Scientist: The target is a carrier domain-containing protein from Paenibacillaceae.

Target sequence: MGAGDVNSMVKQTLAQLLAMHADQISDQDELYENLGIDSSTVVTLLLDLELACSVEFDMEALQPEHLATVGSLAEYIRELQSAQIEREG

Starting nanobody, numbered sequentially: QVQLQESGGGLVQAGGSLRLSCAASGSDILVLYMGWYRQAPGKEREFVAGIDVLGRISYADSVKGRFTISRDNDTVYLQMNSLKPEDTAVYYCAAFVIEFGRGPEITWYWGQGTQVTVSS

The two are predicted to dock like this:
Amino acid sequence: MGAGDVNSMVKQTLAQLLAMHADQISDQDELYENLGIDSSTVVTLLLDLELACSVEFDMEALQPEHLATVGSLAEYIRELQSAQIEREG
Amino acid sequence: QVQLQESGGGLVQAGGSLRLSCAASGSDILVLYMGWYRQAPGKEREFVAGIDVLGRISYADSVKGRFTISRDNDTVYLQMNSLKPEDTAVYYCAAFVIEFGRGPEITWYWGQGTQVTVSS
Repeated sequence: MGAGDVNSMVKQTLAQLLAMHADQISDQDELYENLGIDSSTVVTLLLDLELACSVEFDMEALQPEHLATVGSLAEYIRELQSAQIEREG
Repeated sequence: QVQLQESGGGLVQAGGSLRLSCAASGSDILVLYMGWYRQAPGKEREFVAGIDVLGRISYADSVKGRFTISRDNDTVYLQMNSLKPEDTAVYYCAAFVIEFGRGPEITWYWGQGTQVTVSS
């Protein structure tokens, strides 16, 4: 999956969860302050992204920036996909 | 702010058992992950066991089969059986936490550490 594909999947997943259109979401949007993700929805978001992007989040290795913005979350997912491909290859 | 309160350390003979606990507390928080790390004198801090908000568990190879991690809400437990002198260390609780509210914060918190000493 290419870099633009992951960003699109993150935006589509957020759009569905938040009842928004994906074109209203930018890579610079902060998940909590701009998009309003809260404790009731954050776990659902992570699970939906694992399914949509075929990754497993490594919560032991999480850093604050991984959950900060749409763009940084997409970058983290790309890192997980790359690590998964290396293990399988 | 988030506080981690650890308990349960002590001195035990080889082959014995100890149970550690760590409670995370704070206003409007979600604890995504809780884990135990340890540091023996002159060595780097190393991962021991962890459990995430979904109940997914991992262990260091050195403790598999002897240690059991469990979680009840924001309290994590580590049951340590068949203890060896090599398990002697300061054990630290760590948690990755989202604090909601004005100016949300996402970061790691660490406990003060509790000494575990296993004598031969």

All the structures and binding effects here come from computation, not measurement.

What does P104L do in the binder's CDR3?

Colleague: It ranks higher, so this mutant becomes the parent. The proline rests against target Y32 and E33, whereas leucine only grazes P64 and L67. Elsewhere, binder L32 gains target M59 and L62, and binder L54 gains M59, while binder Y33 and F96 lose some packing. The benefit may come from this resettling more than from the leucine's own contacts.

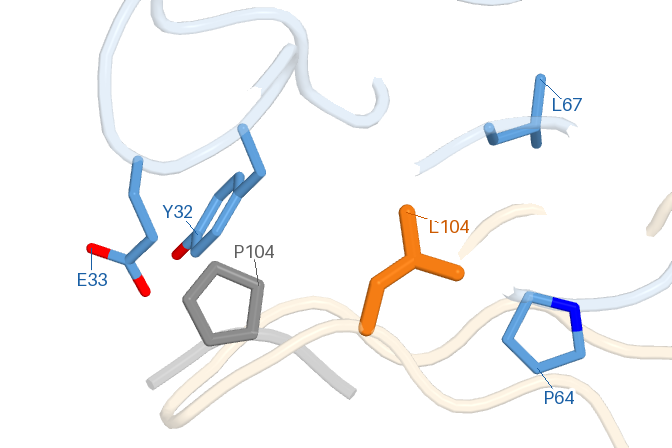
P104L near target Y32, E33, P64 and L67, with the old side chain gray, the new one orange and target residues blue. In every panel, a dashed line is a polar contact in that particular model; the text follows the consensus of the predictions, so the two can differ.

Scientist: What about R56I, in CDR2?

Colleague: Predicted binding is weaker. The arginine forms salt bridges with target E50 and E56 and a hydrogen bond to the backbone of F57. Isoleucine has no charge or side-chain donor to offer this acidic patch, and makes no lasting contact. The parent stays.

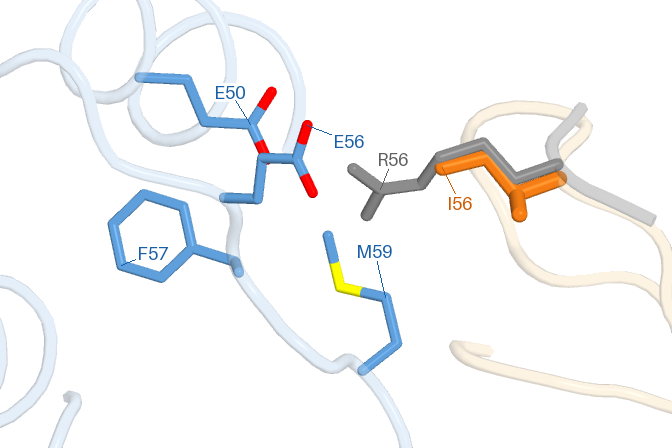
R56I with target E50, E56, F57 and M59.

Scientist: And G101A together with L104V, both in CDR3?

Colleague: That mutant underperforms in silico and is dropped. Valine packs against target L67, but the glycine's backbone hydrogen bond to target Y32 gives way to a faint touch from alanine. Losing that bond may be the cost, though the two edits can't be separated.

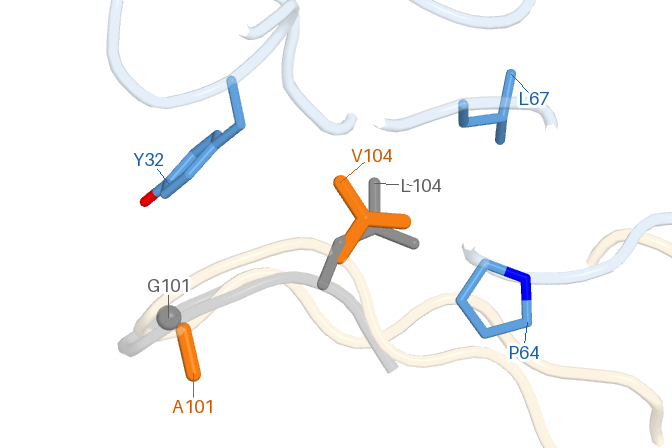
G101A and L104V with target Y32, P64 and L67.

Scientist: How does R56S compare with the parent?

Colleague: It ranks lower, so arginine stays. Serine is polar, but short and uncharged, and it keeps none of the links to target E50, E56 or F57. Binder F96 also loses target L62. Taken with isoleucine, this suggests the site needs both reach and positive charge.

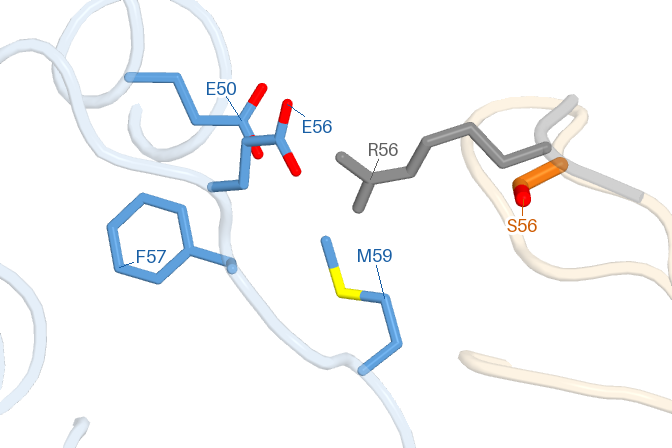
R56S with target E50, E56, F57 and M59.

Scientist: What happens with D52W, in CDR2?

Colleague: Predicted affinity falls sharply, and the edit is discarded. Aspartate lies against target M59, and tryptophan reaches L46 as well, but the binder shifts its pose. Despite some new packing elsewhere, binder L32 loses target M59 and L62, and binder V53 loses M59. The large ring seems to fit only by displacing its neighbors.

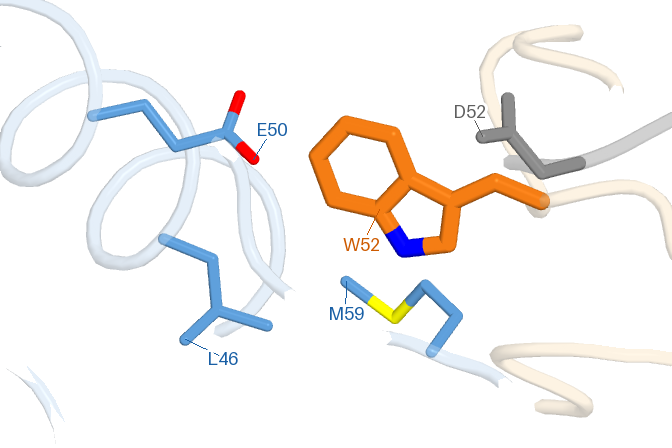
D52W with target L46, E50 and M59.

Scientist: And V31A, in CDR1?

Colleague: This one outperforms the parent in silico and replaces it. Neither valine nor alanine has a steady contact with the target. Binder F100 picks up target I37, while binder L30 lets go of V42. A smaller side chain may let the loops settle differently, but the contacts offer no clear explanation.

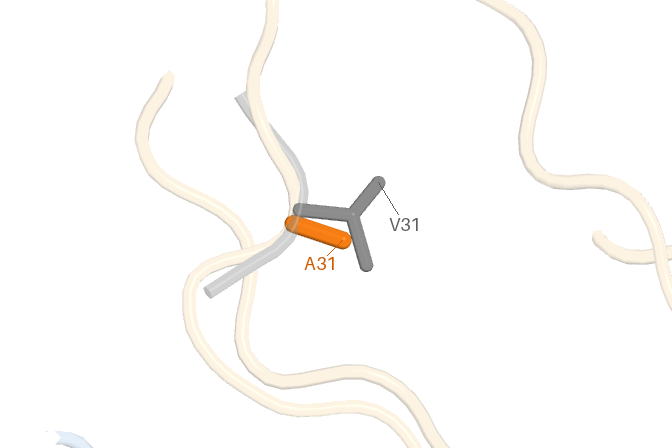
V31A, with no target residue near enough to be drawn.

Scientist: What does L54Y with R56Y do in CDR2?

Colleague: The pair is expected to hurt a great deal, so the parent stands. Leucine 54 touches target M59, and tyrosine there adds V43, L47 and E50, including a hydrogen bond to E50. Tyrosine at 56, however, loses everything the arginine holds. That loss probably contributes, and the extra contacts at 54 don't rescue the mutant.

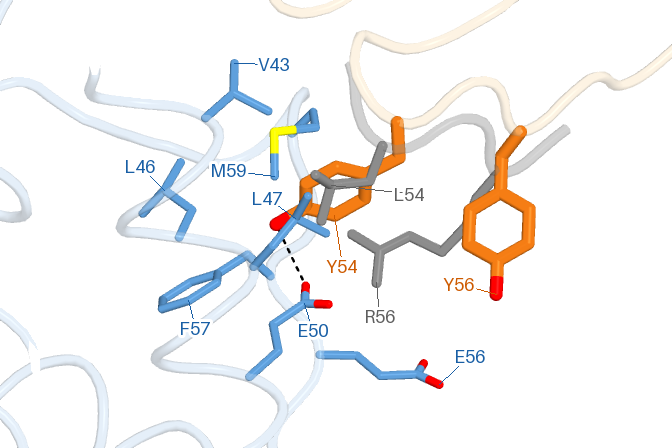
L54Y and R56Y with target residues including V43, L47, E50, E56 and M59.

Scientist: What about V53L, in the same loop?

Colleague: Predicted binding is much weaker, and valine is kept. It nestles against both target V43 and M59, while leucine retains only V43. Both side chains are hydrophobic, so shape is the likely issue: the compact valine, branched close to the backbone, seems to suit this spot.

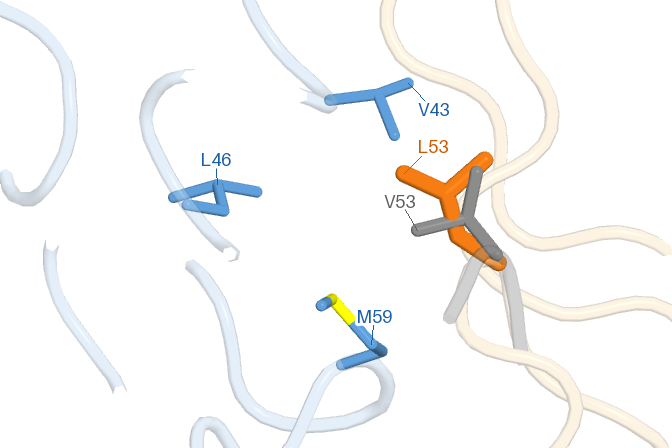
V53L with target V43, L46 and M59.

Scientist: How does Y33K fare, in CDR1?

Colleague: It ranks about level with the parent, which stays. Tyrosine packs against target E60, and lysine does the same while adding a salt bridge. The charge pair may only repay the cost of shedding water and giving up the ring.

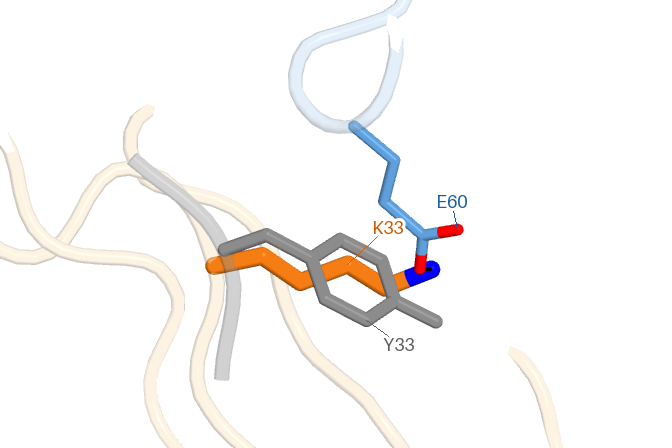
Y33K with target E60.

Scientist: And L54K in CDR2 combined with I98V in CDR3?

Colleague: Predicted affinity falls steeply, so neither is adopted. Lysine keeps target M59, adds L47 and forms a salt bridge with E50, but binder R56 loses its own bridge to E50. The two positive side chains may be competing for one partner. Meanwhile valine 98 gives up isoleucine's light touch on target L67, and binder W108 loses target E60.

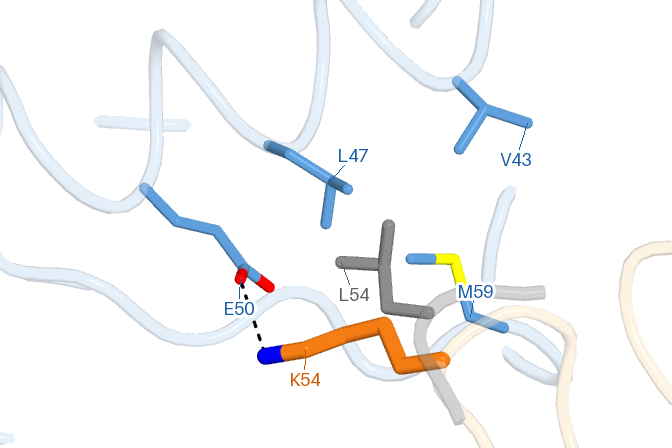
L54K with target V43, L47, E50 and M59.

Scientist: What does D52S do?

Colleague: It is expected to hurt, and aspartate remains. Serine still touches target M59, and binder L54 gains L46 and L47, but binder W108 comes away from target E60. Smallness alone evidently isn't enough here. Aspartate might help shape CDR2, though the contacts don't establish that.

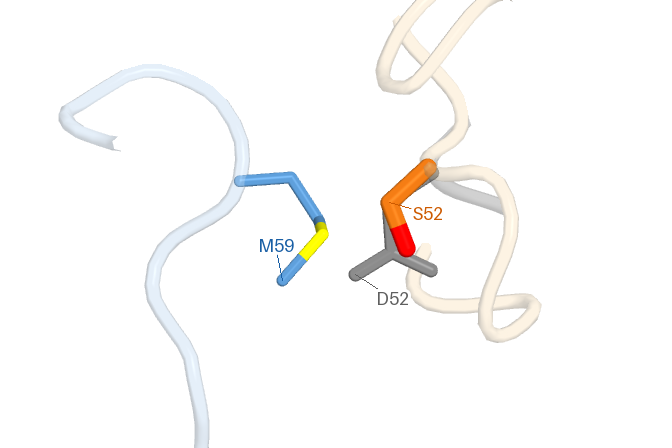
D52S with target M59.

Scientist: And I98V by itself?

Colleague: Predicted binding is essentially unchanged, and the parent is retained. Both residues just brush target L67, so the extra carbon appears dispensable. That points to L54K, alone or in combination, as the source of the earlier pair's drop.

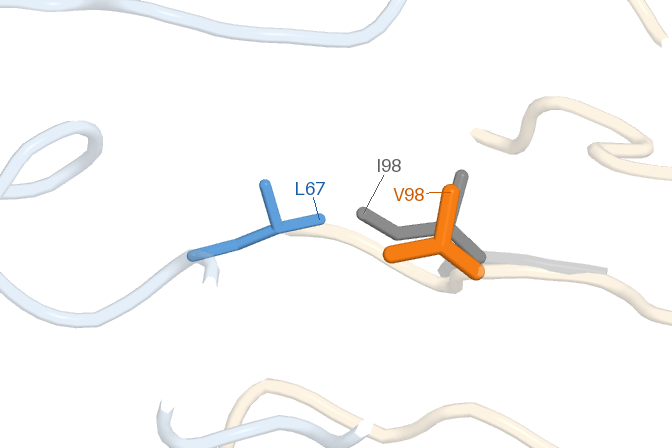
I98V with target L67.

Scientist: What about F100L, in CDR3?

Colleague: It underperforms in silico, so phenylalanine stays. The ring spreads across target Y32, I37, D38, S39 and V42. Leucine misses I37 and V42, both hydrophobic, which suggests this patch needs a broad side chain to cover it.

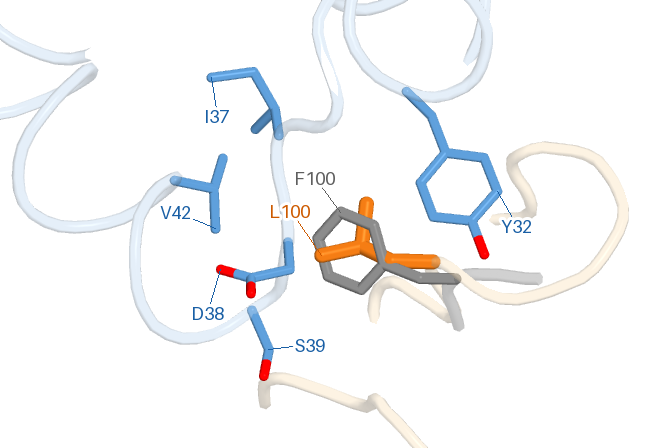
F100L with target Y32, I37, D38, S39 and V42.

Scientist: How do V53M and R56F do together?

Colleague: They rank far lower and are set aside. Methionine keeps valine's contacts with target V43 and M59 and adds L46, but phenylalanine replaces none of the arginine's interactions. Binder L54 gains target L47, while binder W108 loses E60. Other substitutions at each position rank lower on their own, so both edits could contribute.

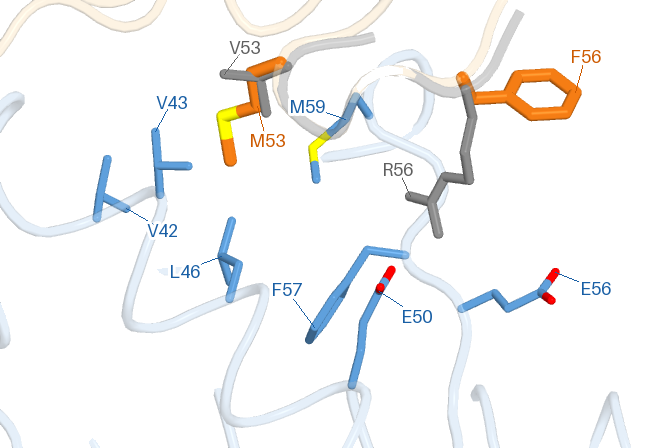
V53M and R56F with target residues including V43, L46, E50, E56 and M59.

Scientist: And D52F?

Colleague: Predicted binding is far weaker, and the parent holds. Aspartate sits against target M59, but with phenylalanine the complex has no reliable predicted arrangement, so I can't describe new contacts. Together with tryptophan, it suggests there is little room for an aromatic ring here.

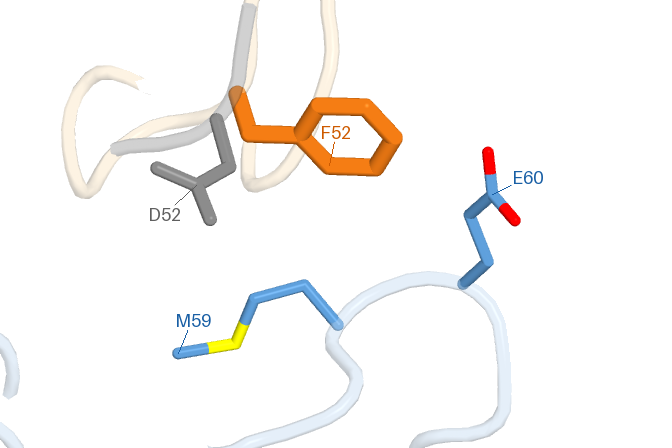
D52F with target M59 and E60.

Scientist: What about L32M in CDR1 with I106V in CDR3?

Colleague: The mutant underperforms by a wide margin in silico and isn't kept. Methionine touches target M59 and L62 just as leucine does, and valine touches Q63 and P64 just as isoleucine does. With the same partners throughout, the contacts don't explain the drop or show which edit is responsible.

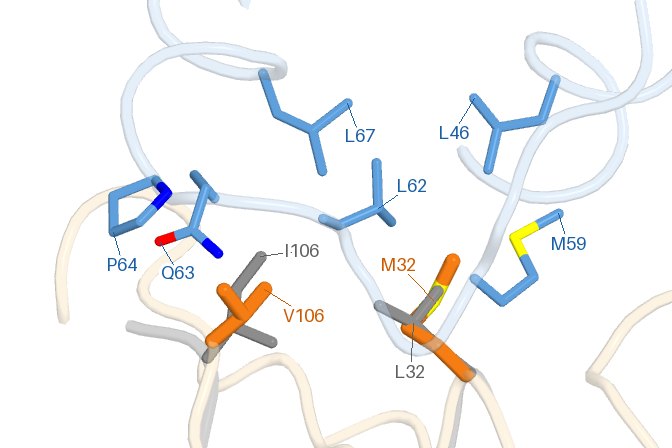
L32M and I106V with target residues including M59, L62, Q63 and P64.

Scientist: What happens with I98G?

Colleague: It is expected to hurt badly, so isoleucine stays. The faint contact with target L67 disappears, and the losses spread: binder L32 leaves target L62, binder V53 leaves V43, and binder F100 leaves I37. Since valine is tolerated, a branched side chain here may brace CDR3 in a way flexible glycine cannot.

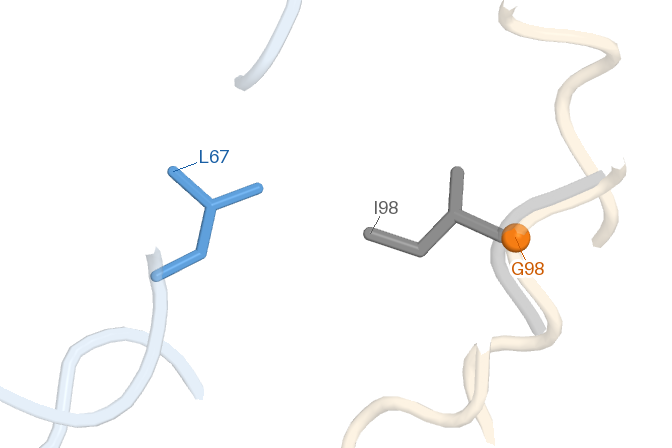
I98G with target L67.

Scientist: And D28L in CDR1 with F96N in CDR3?

Colleague: Predicted affinity rises, making this the parent. Aspartate 28 hydrogen-bonds to target S39 but lies near the like-charged D38; leucine removes that charge and only skims S39. Phenylalanine 96 packs against target M59, E60 and L62, whereas asparagine hydrogen-bonds to the backbone of all three. Binder W108 also gains a bond to the E60 backbone, binder Y33 reaches target M59, and binder L104 reaches target Y32. Less repulsion and better-paired backbone groups are both plausible reasons, and neither edit is tested alone.

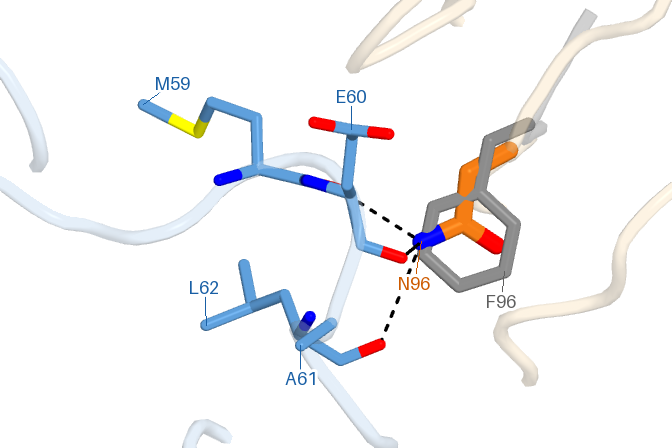
F96N with target M59, E60, A61 and L62.

Scientist: What does G101W do?

Colleague: It ranks lower, and glycine is kept. The backbone hydrogen bond to target Y32 is lost, and tryptophan finds no stable contact in return. Binder L30 also loses target V43, and binder L104 loses P64. The mutant with alanine here loses the same bond, so the loop may need a backbone shape that glycine adopts most easily.

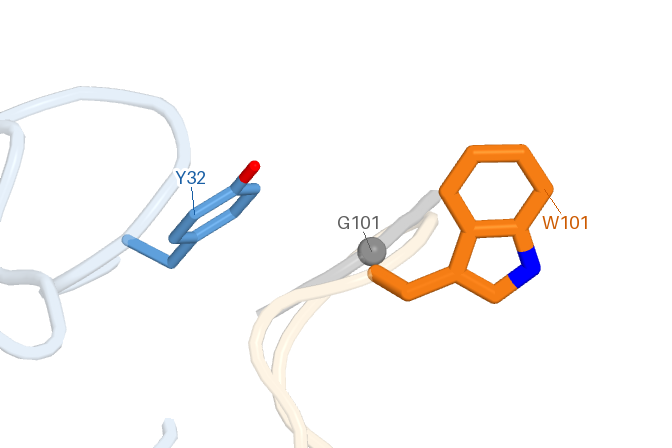
G101W with target Y32.

Scientist: Which design is best overall?

Colleague: The one carrying D28L, V31A, F96N and P104L. It ranks far higher than the start, and its interface is predicted with confidence.

Final sequence: QVQLQESGGGLVQAGGSLRLSCAASGSLILALYMGWYRQAPGKEREFVAGIDVLGRISYADSVKGRFTISRDNDTVYLQMNSLKPEDTAVYYCAANVIEFGRGLEITWYWGQGTQVTVSS

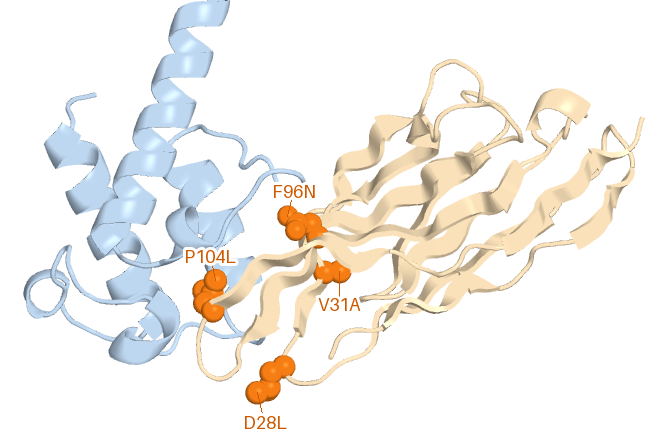
The final complex, with the target pale blue, the binder pale orange and side chains that differ from the start as orange spheres.

Scientist: So what does this target want from a binder?

Colleague: The predictions favor closely fitted hydrophobic packing with a few well-placed polar anchors. Target M59 is central, surrounded by binder L32, Y33, D52, V53 and L54, with compact valine preferred at 53 and aspartate at 52. Binder R56 supplies a long, positive side chain for target E50 and E56 and the backbone of F57.

In CDR3, they favor a broad ring at 100 over target Y32, I37 and V42, glycine at 101 for the backbone bond to Y32, and a branched residue at 98. Binder L104 and I106 cover the area around target P64, while binder N96 and W108 hydrogen-bond to the target's backbone between M59 and L62. The asparagine is supported only in combination with an uncharged binder residue 28 near target D38. In CDR1, alanine is preferred to valine at 31.

The predictions argue against replacing binder R56, putting a ring at 52, lengthening 53 or stripping the side chain from 98, and probably against a lysine at 54 that competes for target E50. An added contact or salt bridge is not enough to raise predicted affinity, especially when it displaces an existing one.